User: The target is a helix-turn-helix transcriptional regulator from Streptomyces: MIRSGGRGALSAPQAYALGHRLREVREEQGLTRGQAADAAALFPTWISQIEGGEIHDLETVRAYARALGARVTGPRVMGARTARVRRP

The starting nanobody, numbered sequentially along its chain, is: QVQLVESGGGLVQAGASLRLSCAASGSVSSDSVHIFGWYRQAPGKQRELVAAIVVASGAANYADSVKGRFTISRDRAKNMVYLQMNSLKPEDTAVYYCNFASIGPGYITRSWGQGTQVTVSS

A model of the two together, with the target as the first chain:
């Protein structure tokens, strides 16, 4: 697991999983990559790279996730509307 | 709030280099992700993002038109961000703006500098 408090790098599997999930969240919101990029102050190509798992910088991925209204709390947990399993 | 002051613009010949500077001052939330960007706007065109850097990690990206020629960097201790522009072309002529984005839970704020003119003659 990457150091979360140190703004560390994502592993390749983590980057892939988070990127794929963020693409789903963006598409569920009906946003193009250009629209999401404008909201996040990022390049549209950067959004494509994040969604493809090419970006391993946690802070960059977090910026995108926050712009979509999702939270990055760990590589397996997203703040998307329907991605969470409720816990007792 | 963050205030931004750009400097370093000017008139140069094609093939020359310039270094733009942006001094940032003010306060920011520690909860936010911070991104500096350089944008440019040529006459009659929309403002476009040229380079961006994530402050905490230093991760950077560029518009395709400037890759390999421009480098964004920051000095966290001095609250400065820079754009090194090499191999300048007439097509790079524009007003260049520094932008600071603060992306927090449920909000995004942006601050802009006044702009600095870069003119590249053939």
């Amino acid at each position: 697991m990457i150091r979360s408090g140190g703004r560390g790098a994502l592993s390749a599997p983590q980057a892939y999983a988070l990127g794929h999930r963020l693409r789903e969240v963006r598409e569920e919101q009906g946003l193009t990559r250009g629209q999401a990029a404008d909201a996040a102050a990022l390049f549209p190509t950067w959004i494509s790279q994040i969604e493809g798992g090419e970006i391993h910088d946690l802070e960059t991925v977090r910026a995108y996730a926050r712009a979509l209204g999702a939270r990055v709390t760990g590589p397996r947990v997203m703040g998307a509307r329907t991605a969470r399993v409720r816990r007792p | 709030q963050v205030q931004l002051v750009e400097s370093g613009g000017g008139l140069v010949q094609a093939g020359a280099s310039l270094r733009l500077s942006c001094a940032a001052s003010g306060s920011v939330s520690s909860d936010s992700v911070h991104i500096f960007g350089w944008y440019r706007q040529a006459p009659g065109k929309q403002r476009e993002l040229v380079a961006a850097i994530v402050v905490a990690s230093g991760a950077a990206n560029y518009a395709d038109s400037v890759k390999g020629r421009f480098t964004i960097s920051r000095d966290r201790a001095k609250n400065m961000v820079y754009l090194q522009m090499n191999s300048l072309k007439p097509e790079d002529t524009a007003v260049y703006y520094c932008n600071f984005a603060s992306i927090g839970p449920g909000y995004i704020t942006r601050s802009w500098g006044q702009g600095t003119q870069v003119t590249v003659s053939s």

Reply: All structures and binding outcomes here are predictions, with no experimental measurements behind them.

User: The nanobody's Ala59, in CDR2, rests against target Asp57. Is the p.Ala59Trp variant predicted to bind more strongly?

Reply: No, it appears to bind far more weakly. No reliable pose emerges, but the indole is probably too bulky for this spot. The starting design remains the template, the best so far, on which each step builds.

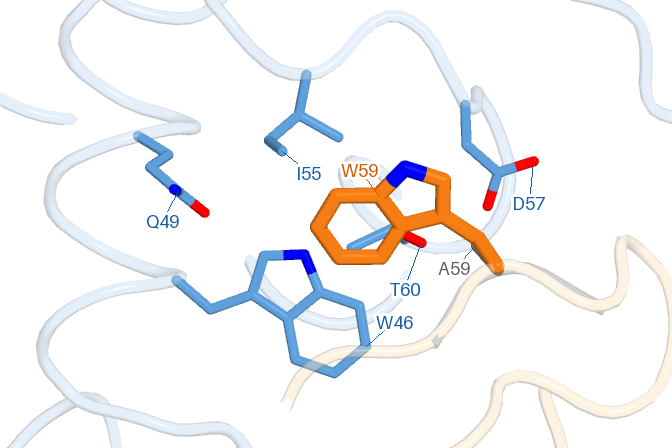
Substitution p.Ala59Trp is overlaid on the earlier pose near target Trp46 and Asp57, with the old side chain gray, the new one orange and target residues blue. The close-ups each come from a single predicted structure, whose polar contacts are dashed; only those that persist from model to model count as bonds in the text.

User: Binder Val54 in CDR2 touches target Trp46, Glu59 and Thr60. How does p.Val54Met affect recognition?

Reply: Predicted recognition suffers. The new contacts are uncertain, though a compact, branched valine may fit here better than a long, flexible methionine.

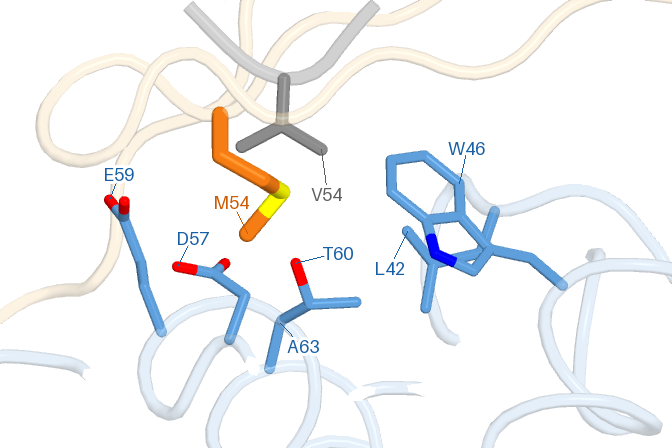
Substitution p.Val54Met is shown with target Trp46, Glu59 and Thr60.

User: Binder Ser57 in CDR2 hydrogen-bonds to target Asp57. Does p.Ser57Ala render the binder less effective?

Reply: Yes, it is predicted to be less effective, and its placement is unclear. Alanine lacks the hydroxyl, so losing the bond to the carboxylate is the likely cost.

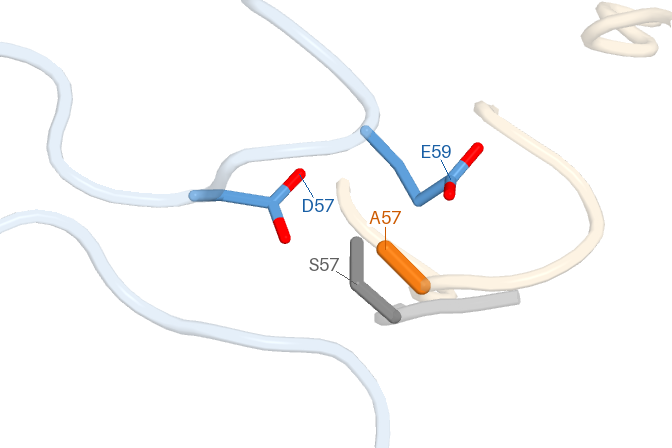
Substitution p.Ser57Ala appears beside target Asp57 and Glu59.

User: Describe the change in predicted affinity when p.Ser57Tyr replaces that same hydrogen-bonding serine.

Reply: Predicted affinity falls sharply, with no dependable pose. Tyrosine has a hydroxyl too, but its large ring presumably holds it too far out to stand in for serine's.

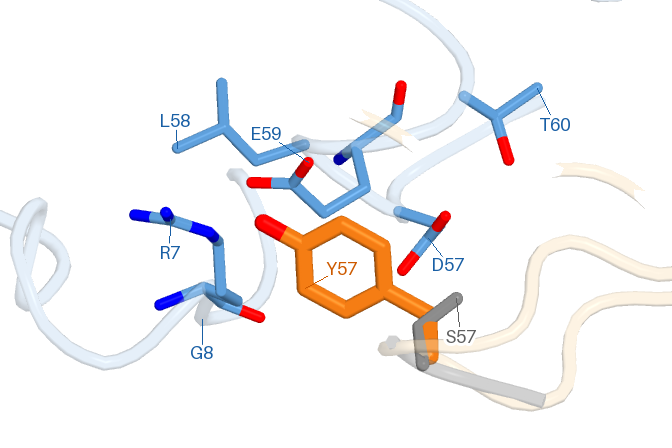
Substitution p.Ser57Tyr is overlaid on the earlier pose near target Arg7, Asp57 and Glu59.

User: In CDR2, Ala56 grazes target Glu59, and Ala59 lies against target Asp57. With p.Ala56Lys and p.Ala59Ser together, is binding stronger or weaker?

Reply: Stronger, by prediction, and both substitutions enter the template. Binder Lys56 and Ser57 now lean on target Glu59, while Ser59 keeps the contact with target Asp57. A positive charge and a small polar group plausibly suit this acidic patch, but neither substitution can be credited alone.

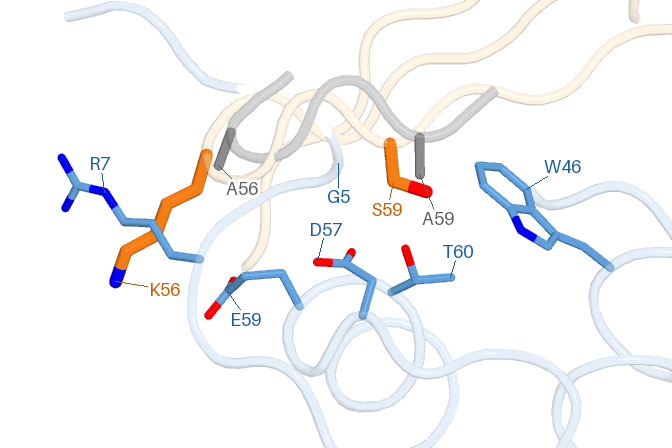
Substitutions p.Ala56Lys and p.Ala59Ser are shown with target Asp57 and Glu59.

User: The template's Val54 meets target Glu59 and Thr60, and its Ser59 meets target Asp57. What are p.Val54Tyr and p.Ser59His together likely to do to binding?

Reply: Likely diminish it greatly. The modelled complex is unreliable. Rings may crowd sites that suit small residues, though either substitution or both could be responsible.

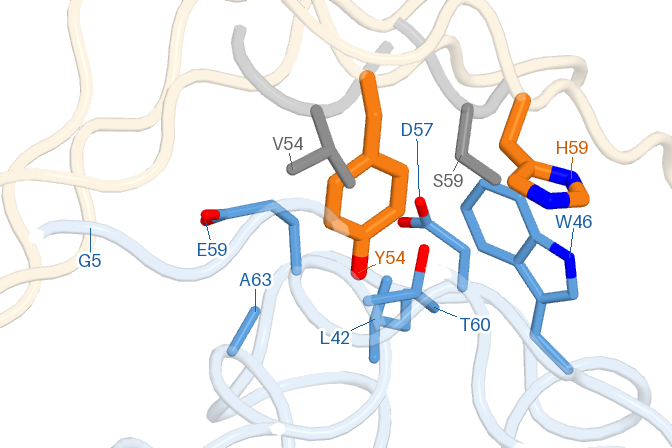
Substitutions p.Val54Tyr and p.Ser59His appear among target Trp46, Asp57, Glu59 and Thr60.

User: Gly104 in CDR3 only brushes target Arg66. Is the p.Gly104Ala variant predicted to bind more strongly?

Reply: No, it appears comparable, so the template keeps glycine. Alanine also scarcely reaches Arg66. Binder Ile103 trades target Ala67 for Ala63 and gains a backbone hydrogen bond to Arg66, while binder Ser57 leaves target Glu59. These shifts may cancel.

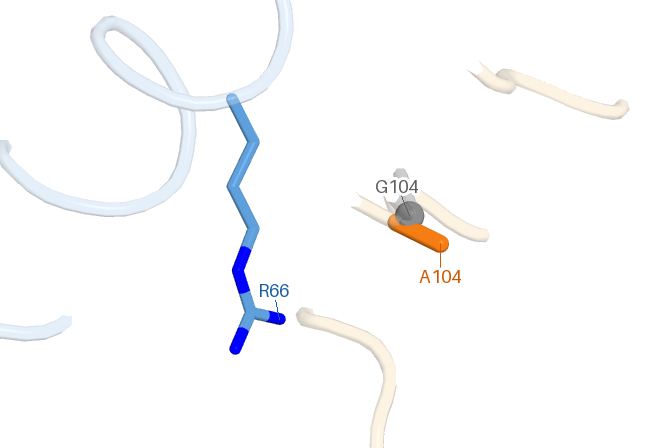
Substitution p.Gly104Ala is shown beside target Arg66.

User: Val33 in CDR1 sits against target Arg62 and Ala63. Help me understand the effect of p.Val33Pro on recognition.

Reply: Predicted recognition looks essentially the same, and valine stays. Proline touches target Ala63 and Arg66. Backbone hydrogen bonds to Arg66 form from binder Ile103 and Gly106, while the one from Asp31 disappears. Binder Ile108 moves from target Ala39 and Ala67 to Ala41. Gains seem to offset losses.

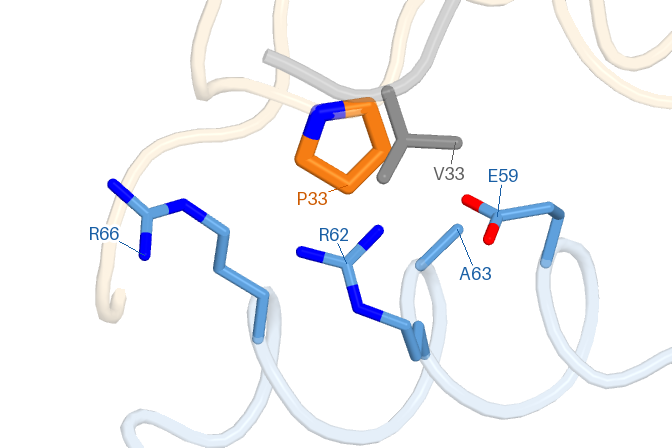
Substitution p.Val33Pro appears with target Arg62, Ala63 and Arg66.

User: Ala101 in CDR3 makes marginal contact with target Ala41. Does p.Ala101Trp make the binder less effective?

Reply: Yes, much less effective in the prediction, which yields no trustworthy pose. A light contact need not mean spare room, and tryptophan probably cannot fit.

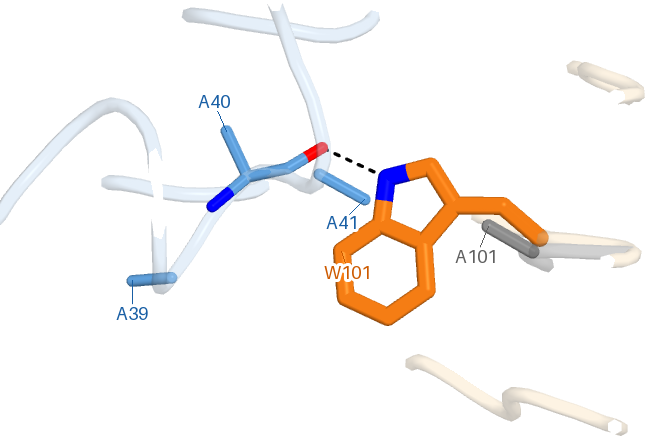
Substitution p.Ala101Trp is shown with target Ala39, Ala40 and Ala41.

User: Ala52 in CDR2 just reaches target Phe43 and Trp46. How does predicted affinity change with p.Ala52Arg?

Reply: Predicted affinity falls steeply. The arrangement is uncertain, but burying a long, charged side chain beside this hydrophobic patch is probably costly.

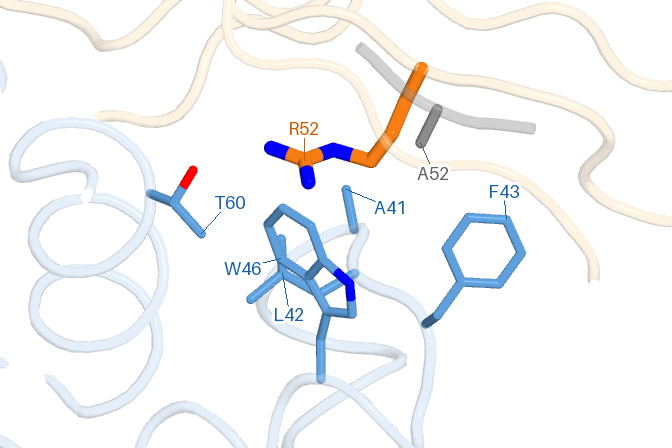
Substitution p.Ala52Arg appears near target Leu42, Phe43 and Trp46.

User: Ile103 in CDR3 lies on target Arg66 and Ala67. Pick the word for p.Ile103Asp binding: stronger or weaker?

Reply: Neither; it is predicted to be about equal, and isoleucine stays. Aspartate forms a salt bridge with Arg66, and the pose shifts. Binder Ile35 and Ala101 gain contacts with target Ala63 and Ala40 respectively, binder Ser59 now hydrogen-bonds to target Asp57, and binder Ile108 loses target Ala67. Charge pairing may simply compensate for lost nonpolar contact.

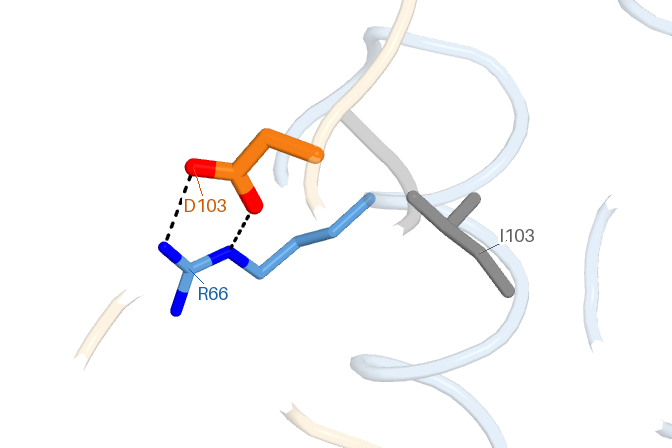
Substitution p.Ile103Asp is shown with target Arg66, the old binder overlaid on the new pose.

User: Binder Ser57 bonds to target Asp57 and touches Glu59. What's p.Ser57Arg likely to do to binding?

Reply: Likely diminish it severely; no convincing pose is predicted. Although arginine complements the acidic neighbours, the alanine, tyrosine and arginine results together suggest that this position needs a short hydrogen-bond donor.

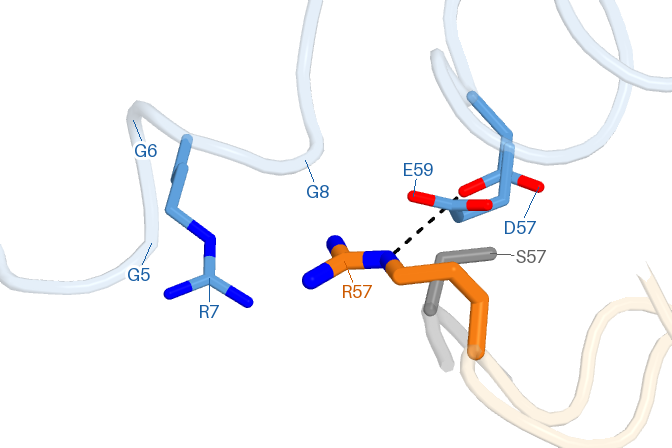
Substitution p.Ser57Arg appears near target Arg7, Asp57 and Glu59.

User: Arg110 in CDR3 hydrogen-bonds to the backbone of target Asp38 and rests on Ala41. Is p.Arg110Phe predicted to strengthen binding?

Reply: No, the variant appears to bind far more weakly and cannot be placed reliably. Phenylalanine's ring cannot donate that hydrogen bond, which may explain the loss.

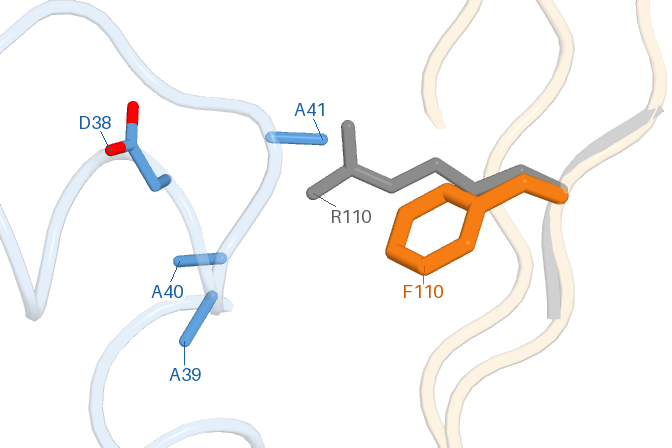
Substitution p.Arg110Phe is overlaid on the earlier pose near target Asp38 and Ala41.

User: How does recognition respond if p.Arg110Ser replaces that same partner of target Asp38 and Ala41?

Reply: Predicted recognition suffers badly, again without a settled pose. Serine can donate a hydrogen bond but is probably too short, so arginine seems to supply both reach and polarity.

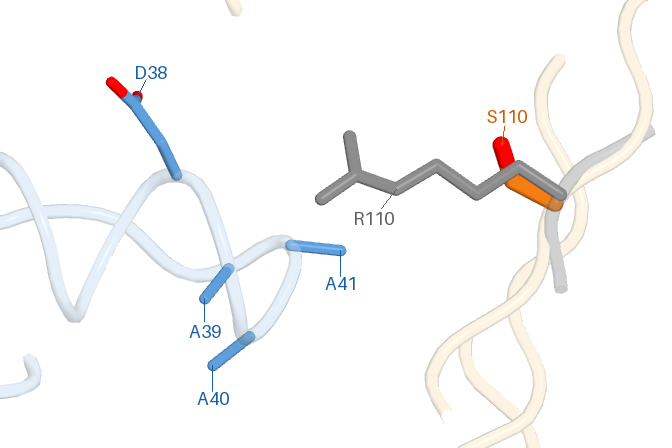
Substitution p.Arg110Ser is overlaid on the earlier pose beside target Asp38 and Ala41.

User: Back at binder Ile103, which contacts target Arg66 and Ala67, does p.Ile103Arg render the binder less effective?

Reply: Yes, it is expected to be far less effective. Its contacts are unresolved, but repulsion from target Arg66 is plausible, given that neutral isoleucine and negative aspartate are both tolerated.

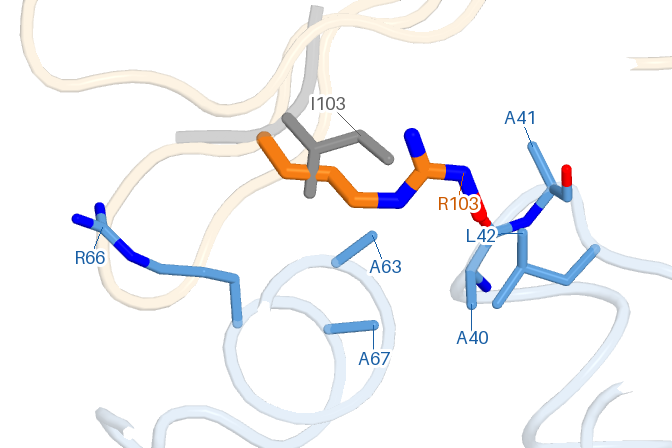
Substitution p.Ile103Arg is shown among target Ala40, Ala63, Arg66 and Ala67.

User: Ile108 in CDR3 nestles against target Ala39 and Ala67. Describe the change in predicted affinity from p.Ile108Thr.

Reply: Predicted affinity rises, and this step updates the template. Threonine hydrogen-bonds to the backbone of target Ala39. Binder Gly106 gains a backbone-to-backbone bond with target Arg66, and binder Ile35 and Ala63 reach target Ala41 and Phe43 respectively. The smaller, polar side chain may satisfy an exposed backbone group and let the nanobody seat more closely.

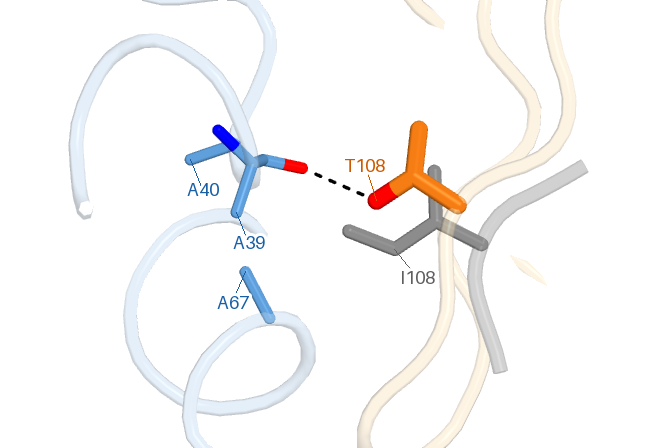
Substitution p.Ile108Thr appears with target Ala39, Ala40 and Ala67.

User: Pro105 in CDR3 leans on target Arg66. Is binding stronger or weaker with p.Pro105Leu?

Reply: Stronger, as modelled, so leucine joins the template. It lies against target Gly69, Ala70 and Arg71, while binder Ile103 gains a backbone hydrogen bond to target Arg66. Leucine probably covers surface beyond proline's reach, and removing the ring may also relax the loop.

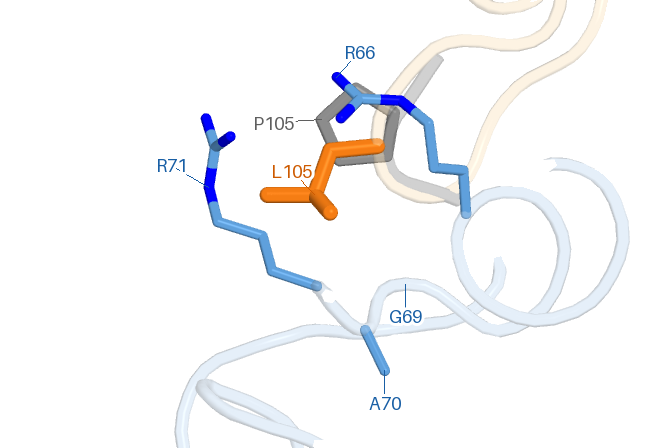
Substitution p.Pro105Leu is shown with target Arg66, Gly69, Ala70 and Arg71, the old binder overlaid on the new pose.

User: Which design is best overall?

Reply: The one carrying p.Ala56Lys, p.Ala59Ser, p.Pro105Leu and p.Ile108Thr, which is predicted to bind far better than the start, with a confidently modelled interface: QVQLVESGGGLVQAGASLRLSCAASGSVSSDSVHIFGWYRQAPGKQRELVAAIVVKSGSANYADSVKGRFTISRDRAKNMVYLQMNSLKPEDTAVYYCNFASIGLGYTTRSWGQGTQVTVSS

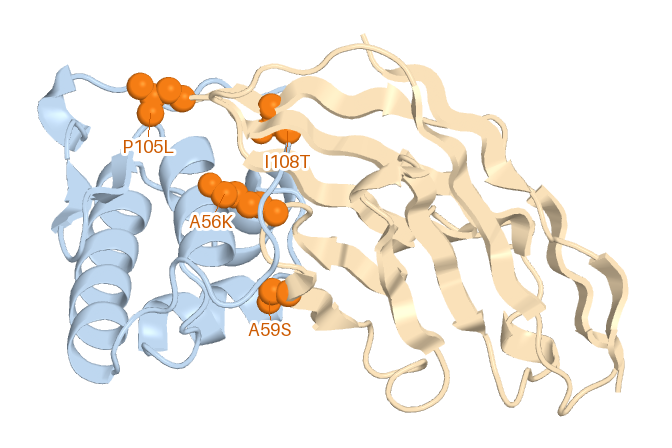
The whole final complex shows the target in pale blue and the binder in pale orange, with side chains that differ from the start as orange spheres.

User: What does this target want from a binder?

Reply: Against the target's acidic Asp57 and Glu59, the predictions favor a short hydrogen-bond donor at binder position 57, compact valine at 54, and the Lys56 and Ser59 pair, tested only together. Binder Ile35, Leu49, Asn61 and Ala63 cover the target's hydrophobic patch of Leu42, Phe43 and Trp46, although no step varies them.

In CDR3, they favor leucine at 105 for nonpolar contact, threonine at 108 to bond with the target backbone, and arginine at 110, which also forms a salt bridge with target Asp38 in the final model. Target Arg66 makes hydrogen bonds with the binder backbone at Asp31, Ile103 and Gly106. Nearby, the binder tolerates Pro33, Asp103 or Ala104 without predicted gain.

The predictions argue against bulky side chains at binder positions 52, 54, 57, 59 and 101, against positive charge at 103, and against giving up Ser57 or Arg110.